The target was an amino acid-binding protein from Desulfovibrionaceae: MFEKSVTKKMQDIVLGGRVPAKQVCREIKKPYSTLLRELNPFDNHAKLGAETMFEIVKATHNVSILEFMARELGYTLMPMERDNPVGRPKGRKTTERVRRQAATM

The starting design was a 94-residue minibinder: MRRRLRESSRLRAELRRFLRRIARRMERLEEEGREEEMYRVFQDAITSPFFEEIIEYLSDEEEKAFLRFLRAVGDDGSIDEALEAFEELLKEVA

This is the structural model for those sequences.
Amino acid sequence: MFEKSVTKKMQDIVLGGRVPAKQVCREIKKPYSTLLRELNPFDNHAKLGAETMFEIVKATHNVSILEFMARELGYTLMPMERDNPVGRPKGRKTTERVRRQAATM
Amino acid sequence: MRRRLRESSRLRAELRRFLRRIARRMERLEEEGREEEMYRVFQDAITSPFFEEIIEYLSDEEEKAFLRFLRAVGDDGSIDEALEAFEELLKEVA
């Protein structure tokens, strides 16, 4: 059940996404027919590997599979602080460090 | 080039026969109201290794119909959508 849900979501990402499926195959260096088999949730012999899934996420720039997996486990996905919010309190660290150094002198 | 054209023609004829066999089976199952078996027939069809051979010989429109069929079968929720996608694929290949 869960495995098929992940595979099905990956199929929709690749076959219904903005990046053409053949371009995804070129970027991850996997034959098109092979990837189609691995994305078929009913194929018992061709399974989508975890590393291939990660490469697809990178090639499509679509993290929705990660969001899905996180939600199934009770978590939400948050972007990294790379998009730093305005107002980060930097003065506290600098001020505190300077006072400590002066005290030891 | 000529070798590729002959292989394409042979594989397309085989694809048409394959799809028509499935269509006849689906018609019988539909008349008998056996929707669970219809779904399983489609699941088996999209797992056929035959598609590994043919995928590179499909036209853009045939491929689009095939991929729509693959997704519709995988959705699990509607035999009607899968039937619609299958009929479009059969039409494109005919």

The site combined helical and loop surfaces. On the target's helices, L15, Y32 and L36 offered hydrophobic contact, while K8, D12, K22 and R37 offered charges. A target loop presented N40, F42 and D43. The binder met that loop with helix 2 and the helical surface with helices 3 and 4.

All structures and outcomes here were computed from predicted interfaces, and none was measured. Each round made its swaps in the incumbent, the best binder up to that point.

## Round 1

Against the target, E63F with L70V made for a far worse predicted binder. E63 on helix 4 had formed a salt bridge with target K22 and a hydrogen bond with target Y32, and phenylalanine could supply neither. L70 had only grazed target Q11 and L15. The variant had no reliable docked structure, so its new contacts were unknown.

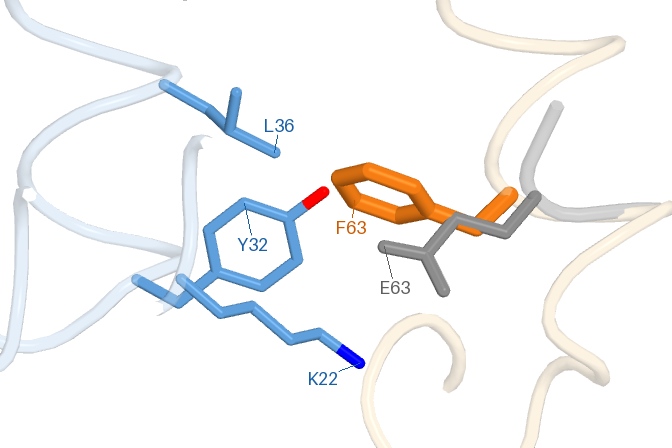
E63F overlaid on the earlier pose near target K22, Y32 and L36, with the old side chain gray, the new one orange and target residues blue. Here and below, any dashes link polar atoms that lie close in one sampled model; the text counts only contacts that most of the models share.

## Round 2

Following I22V and Q43A, the target was predicted to be bound far worse than by the incumbent, with no dependable pose. Binder I22 had made no lasting target contact, whereas Q43 had rested against target F42. Alanine may have left that ring uncovered.

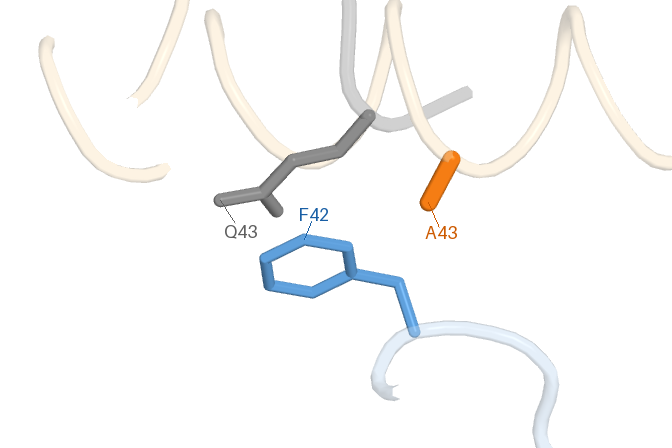
Q43A overlaid on the earlier pose beside target F42.

## Round 3

Put simply, I46H with L67Y made the modelled binder stick far less tightly, and its placement became uncertain. I46 had lain against target N40 and F42, and L67 against target L15 and L36. Both swaps put polar rings into snug aliphatic contacts, a plausible mismatch.

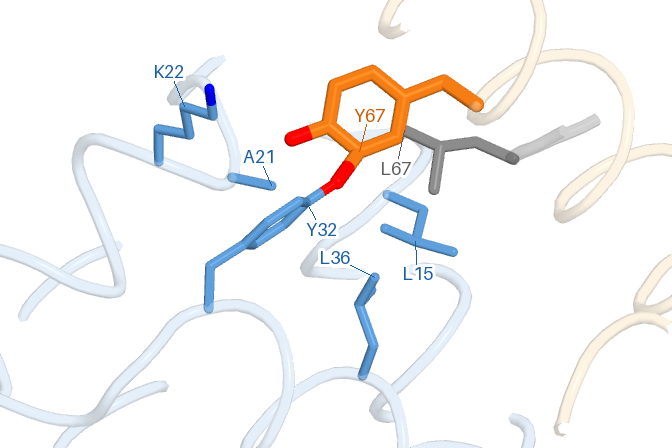
L67Y with target L15, A21, K22, Y32 and L36.

## Round 4

When the binder took on I46T and L58F, its predicted engagement was enhanced, and this variant became the incumbent. T46 kept the backbone hydrogen bond to target N40 and added another, trading away isoleucine's packing on target N40 and F42. Binder T47 lost its own bond to that asparagine. Loop position 58 had no steady target contact before or after. A small hydroxyl side chain plausibly suited the target's amide, but the swaps were never separated.

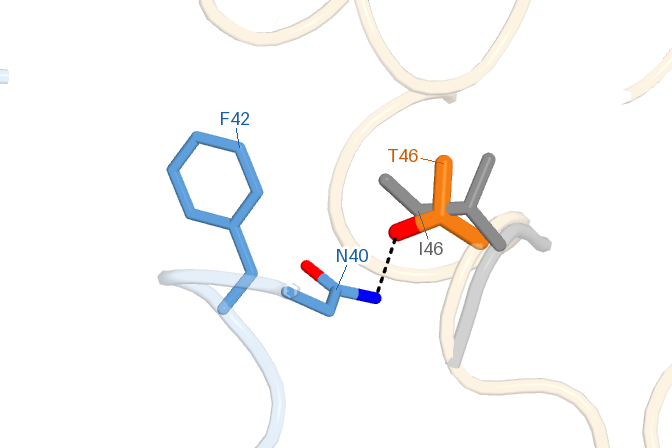
I46T with target N40 and F42.

## Round 5

The E63D and V73I variant probably bound far worse, yielding no trustworthy complex. Aspartate kept the charge but was a carbon shorter, perhaps too short to reach target K22 and Y32. V73 on helix 4 had nestled against target F42, where isoleucine added bulk.

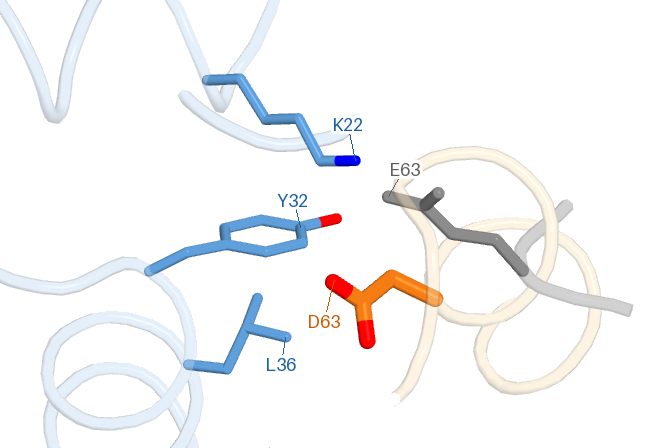
E63D overlaid on the earlier pose near target K22, Y32 and L36.

## Round 6

Relative to the incumbent, T46E with V73H seemed to strongly disfavor complex formation, and no clear pose emerged. Glutamate replaced the threonine bonded to target N40 and may have brought negative charge too near target D43. Histidine made the contact with target F42 larger and more polar.

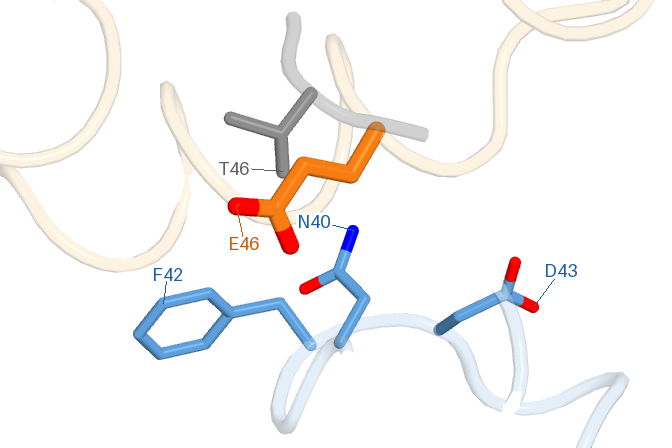
T46E overlaid on the earlier pose near target N40, F42 and D43.

## Round 7

D76G with L83E made for a much poorer predicted binder, without a settled pose. Neither loop residue D76 nor L83 on helix 5 had steadily touched the target, so contacts did not explain the loss. The binder's own fold may have suffered.

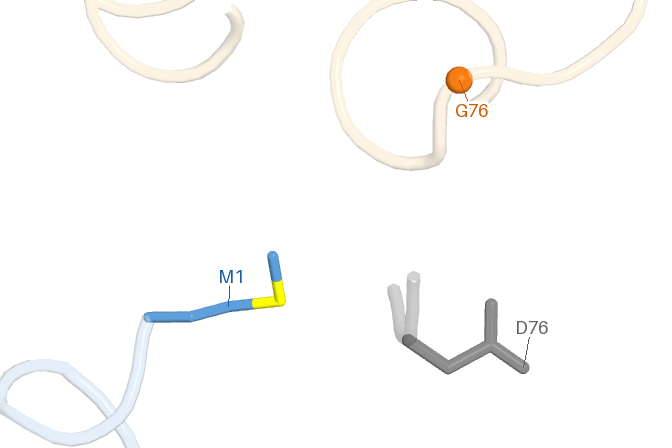
D76G overlaid on the earlier pose with target M1.

## Round 8

After T46Y and G74L, the target was expected to be bound far more weakly, and docking was unresolved. T46 had bonded to target N40, while G74 on helix 4 had just brushed target K8 and F42. Large side chains at these close approaches may have crowded the target loop.

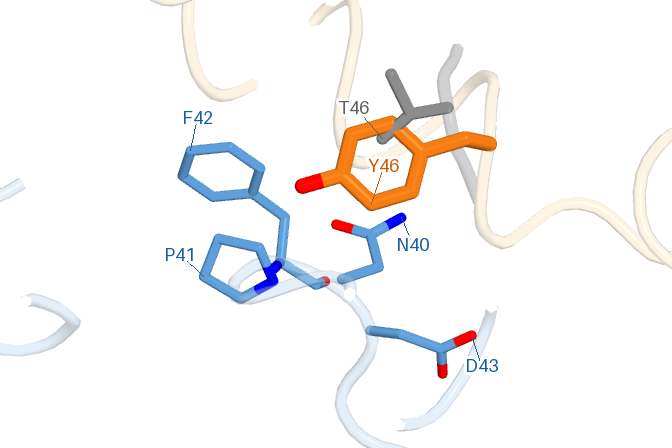
T46Y overlaid on the earlier pose near target N40, P41, F42 and D43.

## Round 9

I55M with R71V greatly loosened the binder's predicted grip, leaving no credible pose. I55 on helix 3 had sat against target Y32 and L36. R71 had covered target D12 and L15, with a salt bridge to the former and a backbone hydrogen bond to target K8. Valine lacked the length and charge for that role.

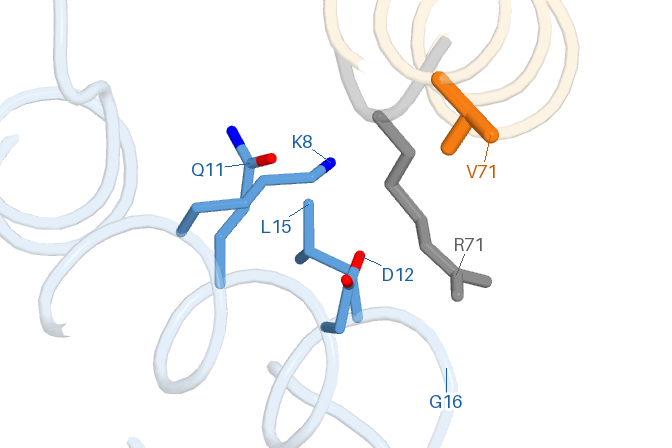
R71V overlaid on the earlier pose near target K8, Q11, D12, L15 and G16.

## Round 10

With Q43L and I55V, predicted engagement was severely impaired, and the binder's position was uncertain. Leucine reshaped the contact with target F42, while valine shortened the side chain against target Y32 and L36. Hydrophobicity alone apparently did not ensure a fit.

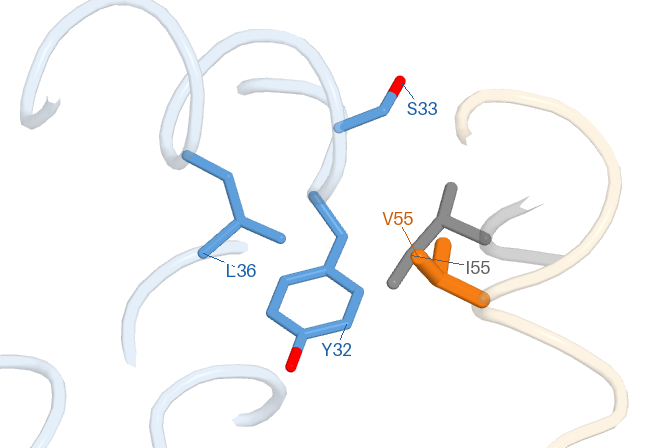
I55V with target Y32, S33 and L36.

## Round 11

The Q43H and R71F variant probably bound much worse and gave no reliable arrangement. Histidine replaced the flexible glutamine on target F42. Phenylalanine might still have covered target L15 but, like valine, could not pair with target D12.

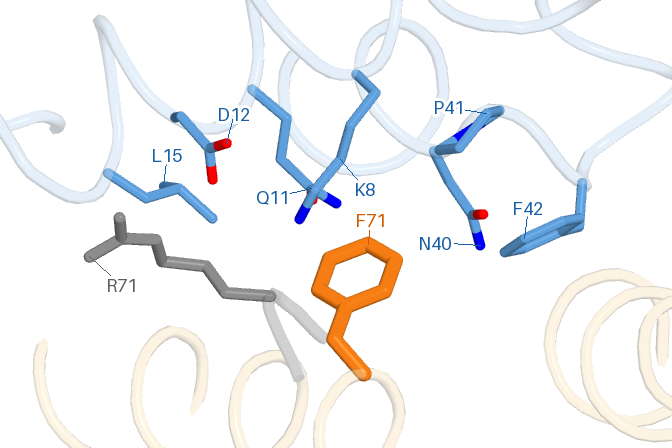
R71F overlaid on the earlier pose near target K8, Q11, D12, L15, N40, P41 and F42.

## Round 12

Compared with the incumbent, E52Q with L70H was predicted to strongly disfavor the complex, and no pose was dependable. E52 on helix 3 had formed a salt bridge with target R37, which neutral glutamine could not retain. Histidine replaced a leucine only lightly touching target Q11 and L15.

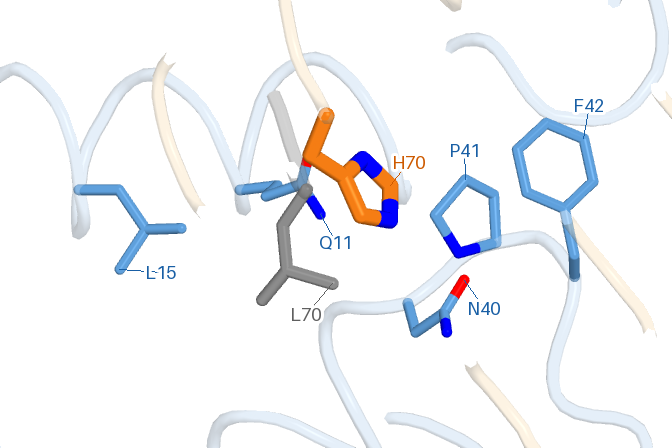
L70H overlaid on the earlier pose near target Q11, L15, N40, P41 and F42.

## Round 13

T46I with E63D made for a far weaker modelled binder, with no convincing placement. Isoleucine gave up the hydroxyl beside target N40, but the starting design had docked with it. Suspicion therefore fell more on aspartate's shorter reach toward target K22 and Y32, although E63D was never tested alone.

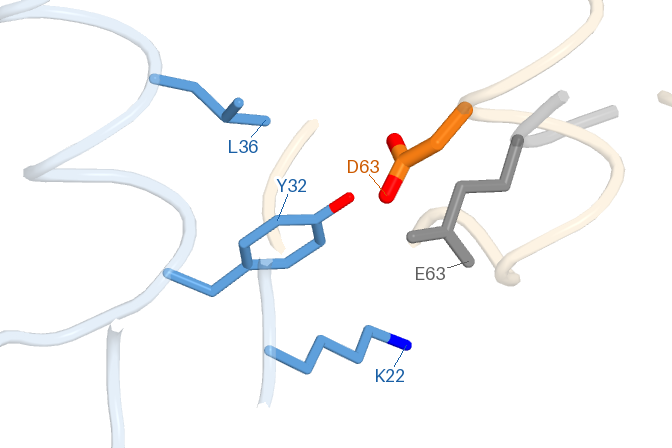
E63D overlaid on the earlier pose beside target K22, Y32 and L36.

## Round 14

Following F66N and D75Q, the target was predicted to be held far less well, in no definite orientation. Loop residue D75 had formed a salt bridge with target K8. Glutamine removed that pairing, along with a like-charge approach to target D12. F66 had only skimmed target L36 but may have supported the binder's core.

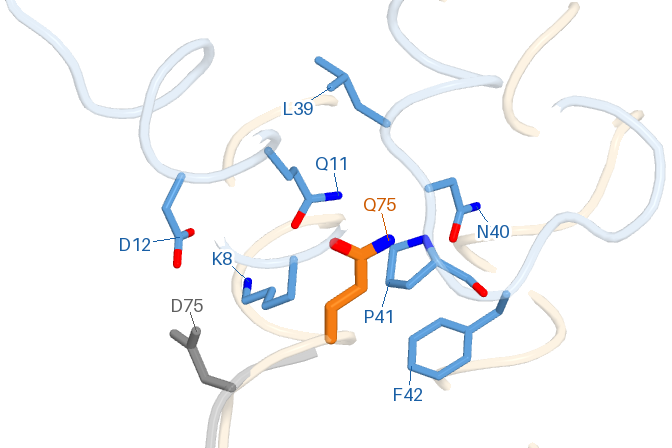
D75Q overlaid on the earlier pose near target K8, Q11, D12, L39, N40, P41 and F42.

## Round 15

T47I with G74I made the modelled binder stick far less tightly, although it still docked. I47 kept threonine's contact with target D43, lost target F42 and gained a backbone hydrogen bond to target R37. I74 pressed against target Q11, N40, P41 and F42. Meanwhile, binder R71 lost its backbone bond to target K8, and binder V73 left target F42. The added bulk seemed to displace useful contacts.

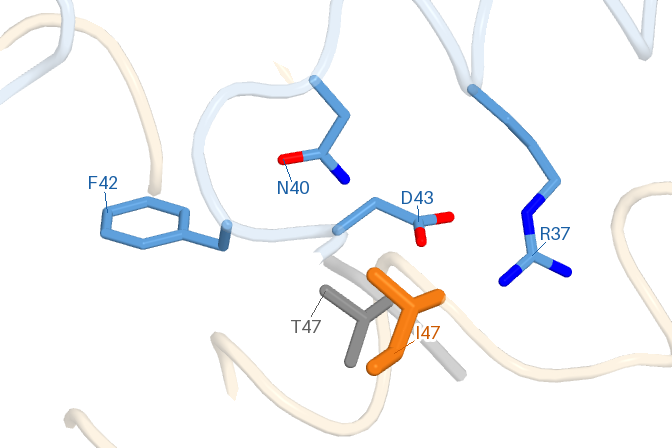
T47I with target R37, N40, F42 and D43.

## Round 16

Once the binder took on E52R and I55L, its expected engagement fell sharply, with no secure pose. Arginine put a positive charge opposite target R37, where glutamate had formed a salt bridge. Leucine kept isoleucine's size but changed the branching against target Y32 and L36.

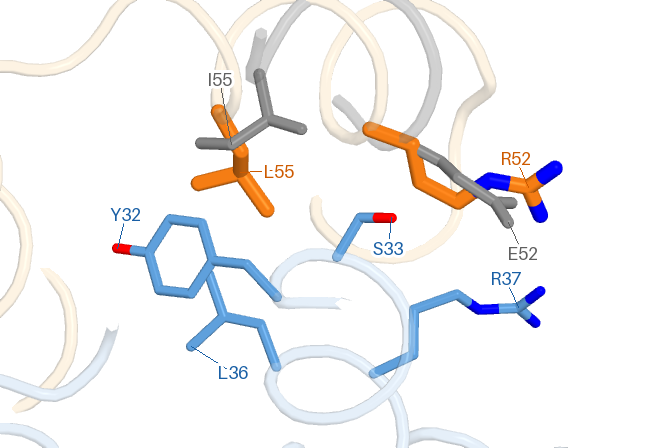
I55L and E52R with target Y32, S33, L36 and R37.

## Round 17

The F50T and L70Y variant was predicted to bind better and became the incumbent. L70 had made only glancing contact with target Q11 and L15. Y70 instead lay against target L36 and N40 and hydrogen-bonded to the backbone of target L36. Its long ring and terminal hydroxyl plausibly reached a partner that valine and histidine could not. Position 50 on helix 3 had no steady target contact either way, though an indirect contribution remained possible.

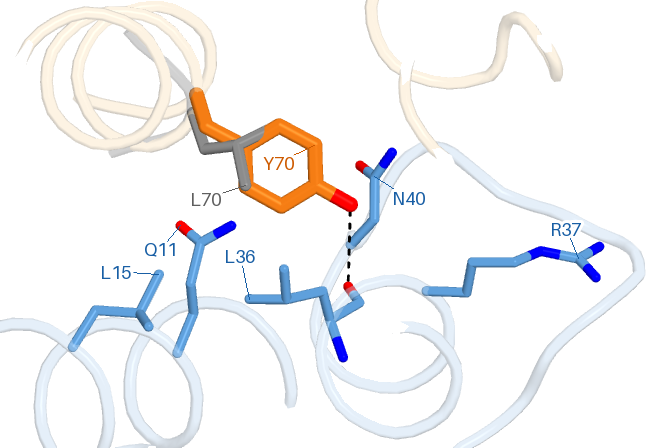
L70Y with target Q11, L15, L36, R37 and N40.

## The resulting design

The best design carried I46T, F50T, L58F and L70Y. It had a confidently modelled interface and was predicted to bind far better than the start.

Its sequence was: MRRRLRESSRLRAELRRFLRRIARRMERLEEEGREEEMYRVFQDATTSPTFEEIIEYFSDEEEKAFLRFYRAVGDDGSIDEALEAFEELLKEVA

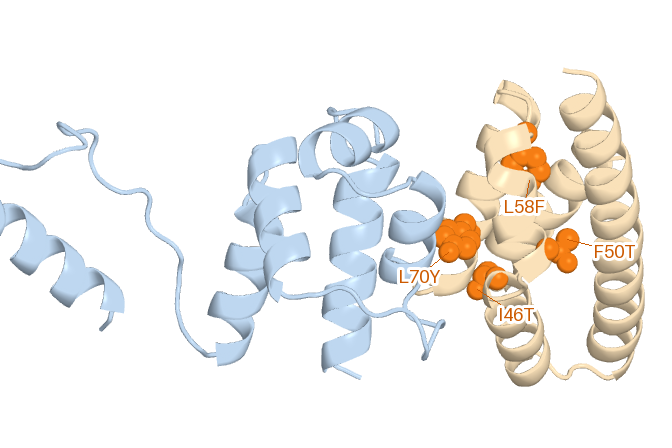
The final complex, with the target pale blue, the binder pale orange and side chains that differ from the start as orange spheres.

## What the target wanted

The predictions favored hydrophobic packing supported by matched charges. Binder I55 covered target Y32, S33 and L36, binder L67 covered target L15, and binder Q43, T47 and V73 met target F42. The favored charges were glutamate at 52 for target R37, glutamate at 63 for target K22 and Y32, arginine at 71 for target D12, and aspartate at 75 for target K8. Both gains included a new hydroxyl: a small threonine at 46 for target N40, and a long tyrosine at 70 for the backbone of target L36.

The predictions argued against removing or reversing those charges, shortening E63, adding bulk at 46, 73 or 74, and reshaping 43, 55 or 67. Even swaps away from the interface could be costly. Because every swap came paired, these preferences remained inferences about individual positions.